Designing a Minibinder Against a Bacterial Methyltransferase Domain Protein

The target is a bacterial N6 adenine-specific DNA methyltransferase N-terminal domain-containing protein.

Target sequence: MSISAIIKSVQDIMRQDAGVDGDAQRISQLVWMLFLKVFDSKEKEWDALSDDYTYIIPDGLRWSEWAEDDEGITGDELIDFVNNTLFKTFKDWQLTETSDPKAVLVKSLFEDSYNYMKSGTLMRSVINKLN

Starting binder sequence: MSYREYRDAAVRFLRNLPNRSAIADRLLRYLEDDEFEDVYEIISEAIDFFIEFGKGGKEVAKKAKEFLYIIVAALFRGRSRRRRRRR

Folding the sequences together gives this model.
Amino acid sequence: MSISAIIKSVQDIMRQDAGVDGDAQRISQLVWMLFLKVFDSKEKEWDALSDDYTYIIPDGLRWSEWAEDDEGITGDELIDFVNNTLFKTFKDWQLTETSDPKAVLVKSLFEDSYNYMKSGTLMRSVINKLN
Amino acid sequence: MSYREYRDAAVRFLRNLPNRSAIADRLLRYLEDDEFEDVYEIISEAIDFFIEFGKGGKEVAKKAKEFLYIIVAALFRGRSRRRRRRR
């Protein structure tokens, strides 16, 4: 399936969600999802190349741990996880100017971000299209 | 702000960097060609750039978010090619 077909499917799914209103919000939803997916892959590469790599994304929050399984958490459980665990964790980080630049990047992407999707079933469908 | 306005702002930002890296030059080419053939690779390179460039500043991270928005916005508009563009 081409990237264009995947993106079209994702747009169509997001149009069904009551909380997502317009292209700007749909784009914003994909930004944080794609970022987490790619960042998780990058951390695995960095870990493979270094004996002492320390993960930036905490255990339990990595894309491979909650998003990659097509039969993973869904519905209200998924929305609760995204809003009250995933986003909250990054927004609550206490970082300084000496913090790892990777952590600063992650926090900055989420600091002003918001999950617009209200349906966890639709969100699971979007995630599964990205997998 | 429209996709074109975002894109033009990003191009100006990258062109005005005092010491552009090879990664910055590749990101600039992606934007100027207005074609994103491998979105995951482009996002990976953008992450590398903003880690290297930013050293953690909030203003740099805001630029990263804007750049990722541009990439995704391009995907939502479908593929757009300038068939006769010279390299």

Every structure and binding outcome described here is a computational prediction, not a measurement.

The first step is I43V. Taken alone, this variant is predicted to bind about as tightly as its parent, the best design so far. I43, on binder helix 3, rests against target L34 and V38. Valine, one carbon shorter, keeps only V38, which suggests that a smaller hydrophobic side chain suffices. The parent is retained.

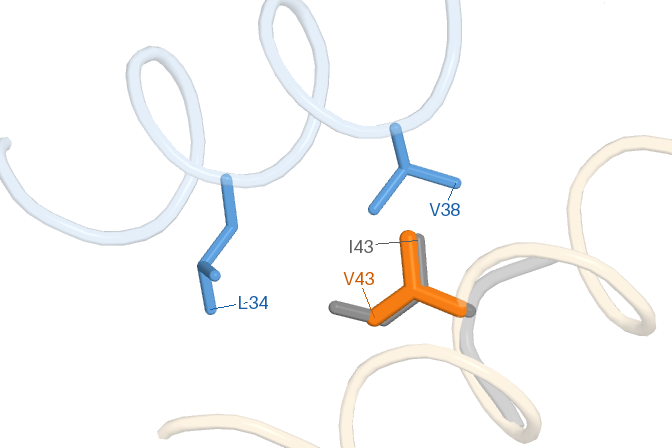
I43V beside target L34 and V38, with the old side chain in gray, the new one in orange and target residues in blue. Each close-up shows one of several predicted models, with close polar atoms joined by dashes; a bond that most other predictions lack is treated as absent in the text.

Once I43V+K55A is made, the binder is expected to grip the target about as tightly as the parent. Valine again gives up target L34. Position 55, further along helix 3, only grazes target P101 as either lysine or alanine, so there seems to be little to lose. Neither substitution is kept.

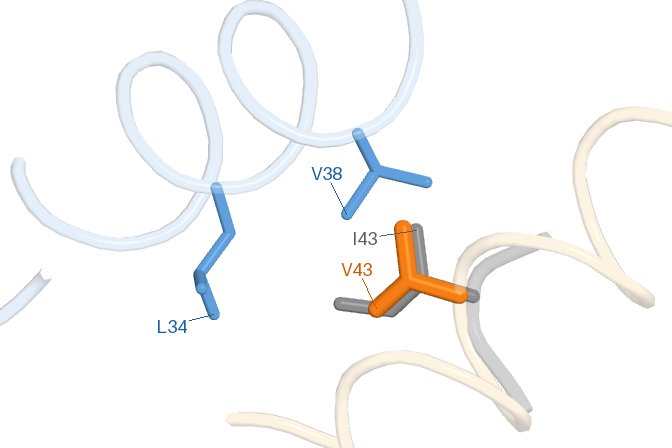
I43V with target L34 and V38.

Introducing F76M leaves the predicted affinity about the same. F76, on binder helix 4, lies against target I7, Q11, R26, I27 and L30. Flexible, nonpolar methionine covers this patch apart from I7 and adds a backbone hydrogen bond with Q11. The parent is unchanged.

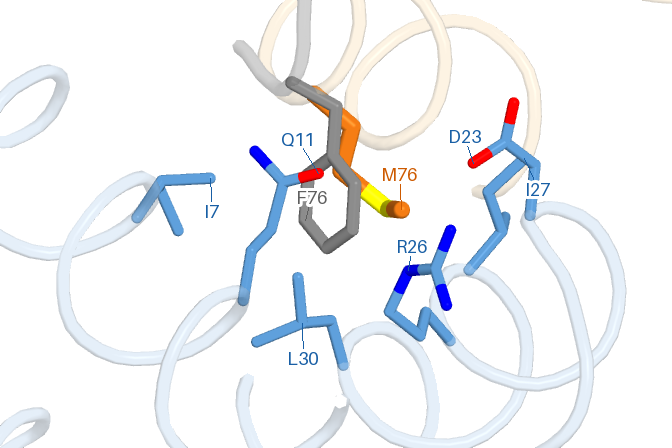
F76M among target I7, Q11, R26, I27 and L30.

Next to the parent, the F76L variant is predicted to bind equally well. Leucine holds target Q11, I27 and L30 but releases I7 and R26. The site apparently accepts hydrophobic bulk without requiring an aromatic ring. With no gain, F76 stays.

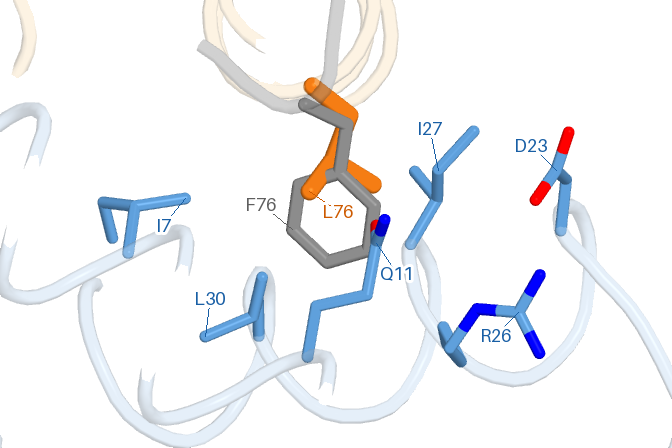
F76L among target I7, Q11, R26, I27 and L30.

Taken as a pair, Y69V+V72Y appears in the model to disfavor binding. On helix 4, position 69 loses its contact with target I27, while the new Y72 touches I27 and V31 but loses the hold that valine had on L30. The binder shifts on the target, perhaps to accommodate the ring. Either substitution could be responsible, and both are dropped.

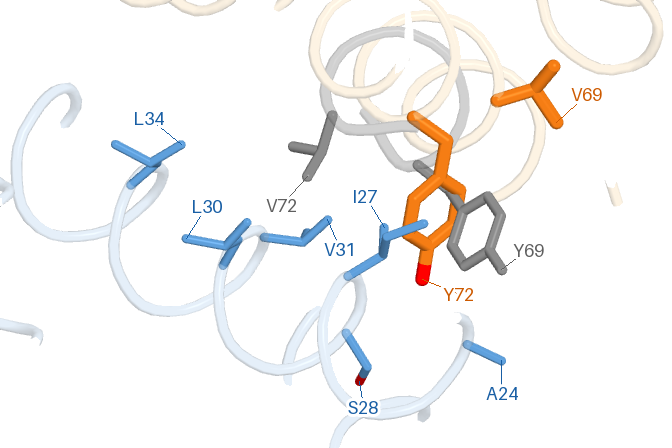
Y69V+V72Y near target I27, L30 and V31.

The I43W variant is predicted to bind far less tightly than the parent. Tryptophan extends beyond target L34 and V38 to reach V31 and F35, while binder K65 loses a hydrogen bond to target S113. Touching more residues need not mean fitting better: the large ring probably crowds a space suited to isoleucine or valine. It is rejected.

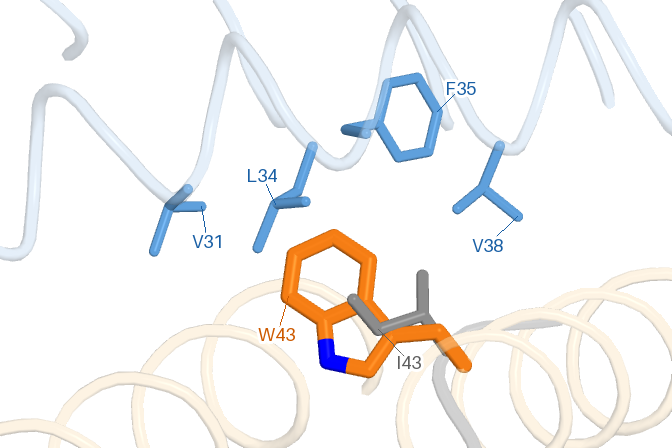
I43W against target V31, L34, F35 and V38.

Once I51F+F76M is made, the binder is expected to grip more loosely. I51, on helix 3, meets target W46, K102 and L105, and phenylalanine adds target F39 and P101. M76 again misses target I7, and binder S44 loses its backbone hydrogen bond with target K42. Since F76M alone was neutral, extra bulk at 51 is the likelier cause. The pair is discarded.

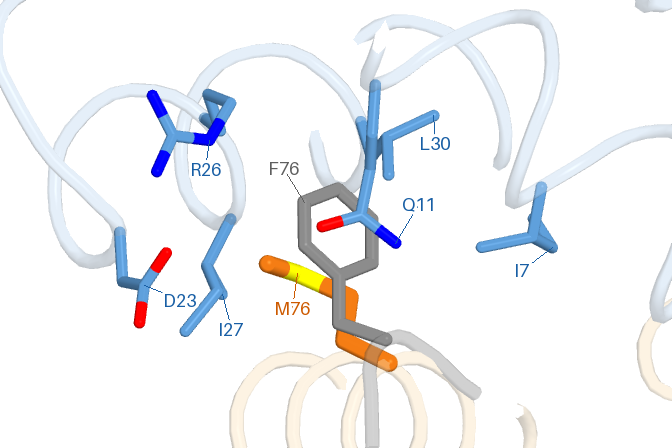
F76M among target I7, Q11, R26, I27 and L30.

Introducing I43N+F76L lowers the predicted affinity. L76 keeps most of the phenylalanine's contacts and was tolerated alone, which points to N43. Like valine, asparagine touches only target V38, but it sets a polar amide against a hydrophobic surface, probably shedding water without gaining a hydrogen bond. Neither is kept.

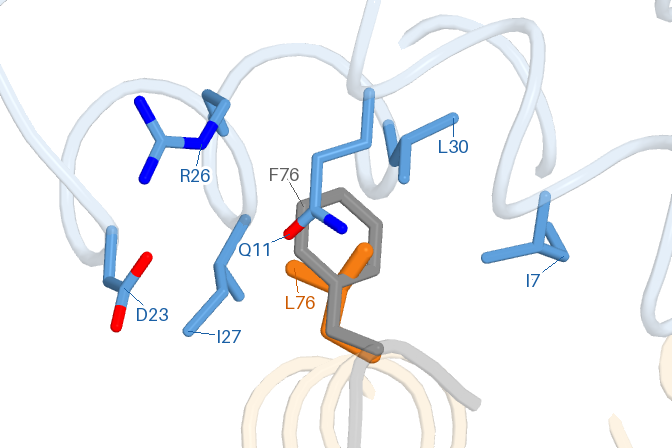
F76L among target I7, Q11, I27 and L30.

Next to the parent, the L68Y variant is predicted to bind better. L68, on helix 4, sits against target V31 and F35. Tyrosine preserves that packing, reaches target L109 and hydrogen bonds to the backbone of V31 and F35. Binder F50 also settles against target F35 and L105. A ring with a polar tip plausibly suits a hydrophobic site where backbone groups are accessible. This variant becomes the parent.

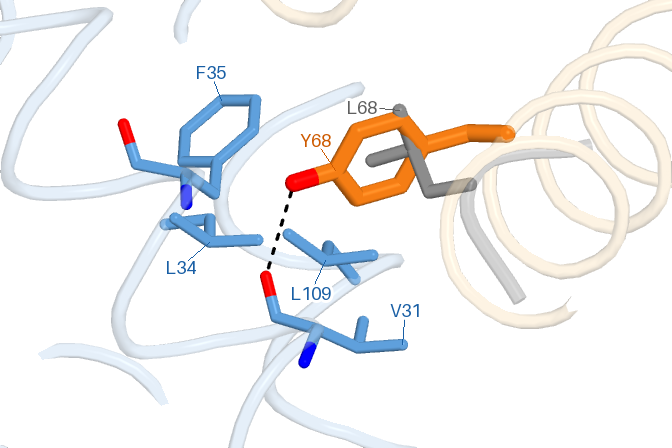
L68Y with target V31, F35 and L109.

Taken together, F50Y+S80R appears to favor binding in the model. On helix 3, Y50 keeps the contacts with target F35 and L105, adds L109 and hydrogen bonds to the L105 backbone. Binder K65 gains a further hydrogen bond with target S108. Position 80, in the loop after helix 4, makes no lasting contact before or after. The contacts point to Y50, but the substitutions are not tested separately. Both join L68Y in the new parent.

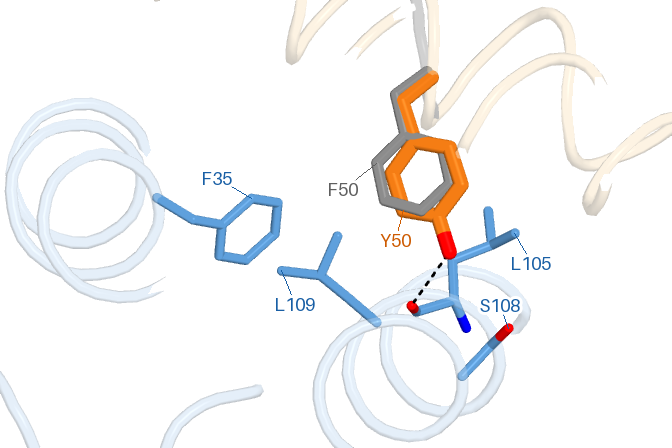
F50Y with target F35, L105, S108 and L109.

The Y69E+R79E variant is predicted to bind far less tightly than this parent. Binder Y69 covers target I27 and V31, whereas glutamate keeps only V31 and brings a charge to a nonpolar patch. Loop position 79 has no steady contact in either form. The added negative charge may be unfavorable near acidic target residues such as D23 and D112. Both are rejected.

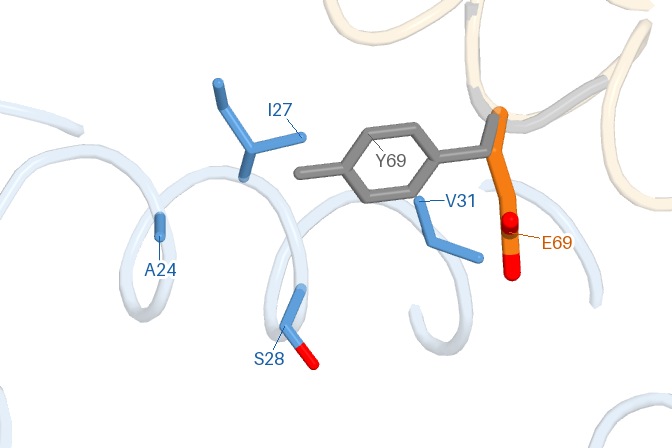
Y69E near target I27 and V31.

Once the reversion Y68L is made, the binder is expected to grip about as tightly as the parent. Leucine still lies on target V31 and F35, but the backbone hydrogen bonds from binder positions 68 and 50 disappear. Binder I47 gains target F39 and L105, which may compensate. The earlier advantage of Y68 thus seems to depend on the rest of the binder. The parent keeps Y68.

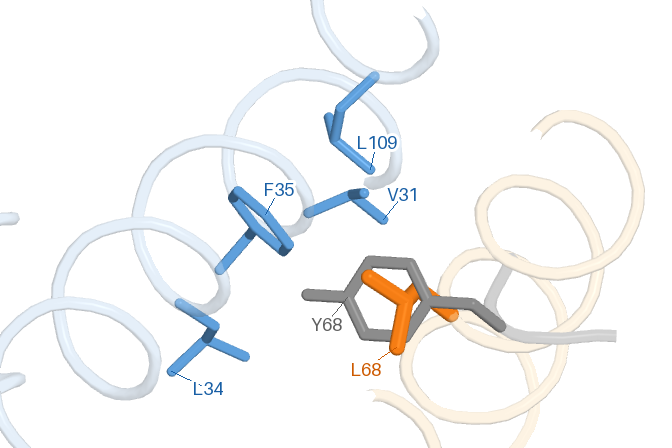
Y68L with target V31, F35 and L109.

Introducing R79E+R83E sharply lowers the predicted affinity. Neither loop arginine has a steady partner, whereas E79 touches target I3 and S4, and E83 hydrogen bonds to S4. These new contacts do not explain the loss. Reversing the charges may weaken longer-range attraction to the target's acidic groups. The pair is dropped.

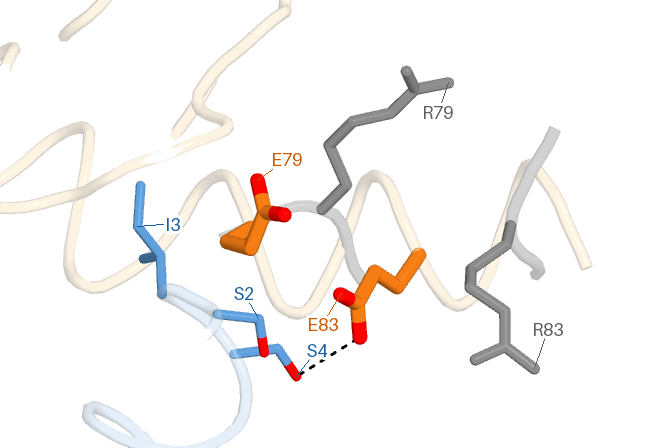
R79E+R83E near target S2, I3 and S4.

Next to the parent, the Y69R+R77H variant is predicted to bind equally well. R69 keeps target V31, loses I27 and forms a salt bridge with D112. Further along helix 4, H77 gives up the arginine's salt bridge with target D23 and only brushes D23 and I27. One ion pair may offset the other, and the parent stands.

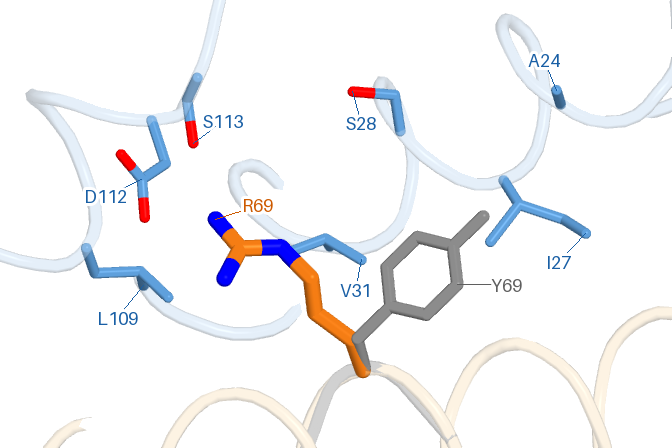
Y69R near target I27, V31 and D112.

Taken on its own, R79E appears to disfavor binding in the model. The arginine has no steady contact and the glutamate merely skims target S4, so charge is a likelier explanation than packing. The loss is smaller than in either pair containing R79E, suggesting that Y69E and R83E each added a cost. R79 stays.

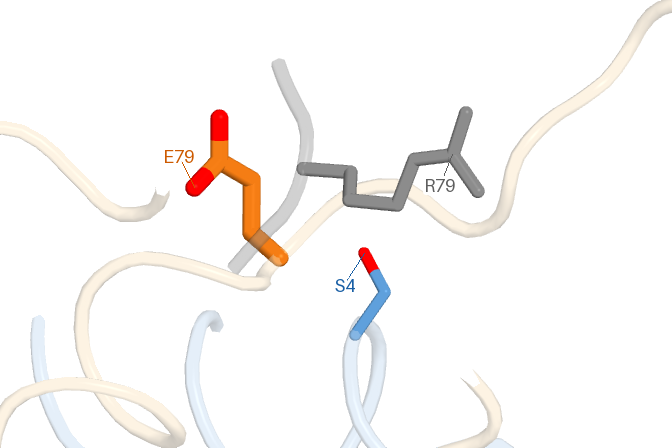
R79E near target S4, with the old binder laid onto the new pose.

The V39F+A73G variant is predicted to bind less tightly than the parent. On helix 3, phenylalanine spreads from target I3 to I6, L34 and K37, but neighboring binder Y40 loses target L34. On helix 4, glycine removes the methyl group that rested on target I27, and it also tends to destabilize helices. Either could account for the loss, and neither is kept.

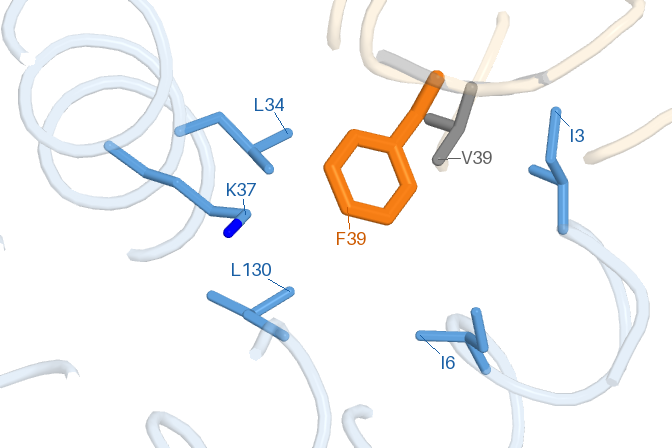
V39F with target I3, I6, L34 and K37.

Once Y68V is made, the binder is expected to grip far more loosely. Valine reaches only target V31, losing F35, L109 and the backbone hydrogen bonds. Leucine also lacks those bonds yet was tolerated, so the likely difference is that valine is too short to reach F35. The substitution is rejected.

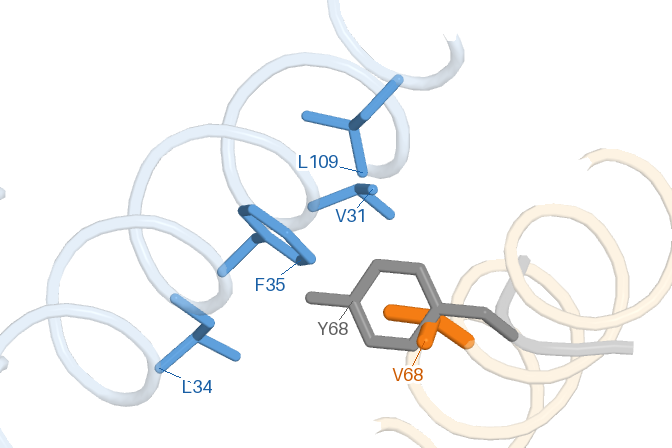
Y68V near target V31, F35 and L109.

Introducing K55H lowers the predicted affinity. Lysine and histidine both lie against target P101, so the contacts do not explain the result. Loss of charge is a doubtful explanation too, because alanine was tolerated here alongside I43V in an earlier parent. K55 is retained.

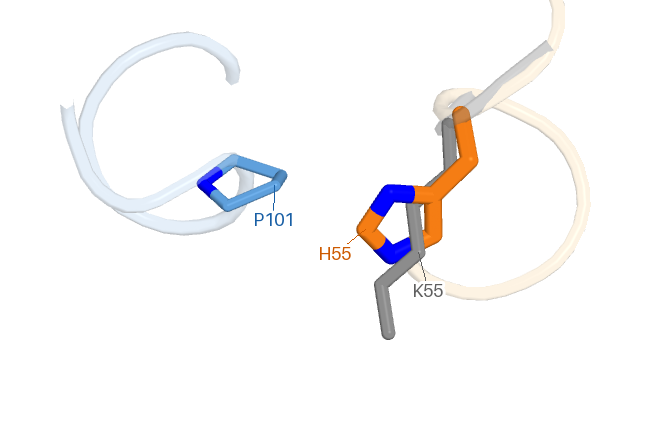
K55H beside target P101.

The best design overall carries F50Y+L68Y+S80R. It is predicted to bind better than the starting binder, and its interface is modelled with confidence.

Final binder sequence: MSYREYRDAAVRFLRNLPNRSAIADRLLRYLEDDEFEDVYEIISEAIDFYIEFGKGGKEVAKKAKEFYYIIVAALFRGRRRRRRRRR

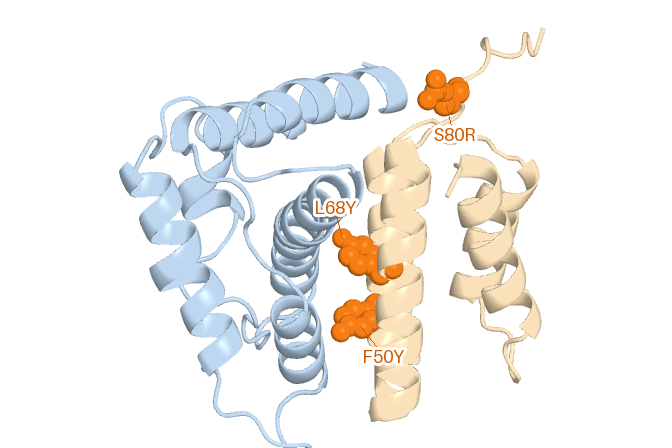
The final complex, with the target in pale blue, the binder in pale orange and the side chains that differ from the start as orange spheres.

The predictions favor a binder whose helices 3 and 4 cover the target's hydrophobic surface around V31, L34, F35, V38, L105 and L109. Binder position 68 needs enough length to reach target F35, which tyrosine or leucine supplies. Tyrosine at 50, introduced with R80, adds a hydrogen bond to the target backbone. Position 43 suits isoleucine or valine, and 76 accepts phenylalanine, methionine or leucine against target I27 and L30. Around this core, the favored design pairs binder D48 with target K42, binder K65 with target D112, and binder R77 with target D23.

The predictions disfavor tryptophan or asparagine at binder position 43, valine at 68, histidine at 55 and glutamate at 79, especially with another glutamate at 69 or 83. Large rings at 39, 51 and 72 are also suspect, although each was tried only alongside another substitution. Overall, the models favor side chains sized to their sites and a loop after helix 4 that keeps its positive charge.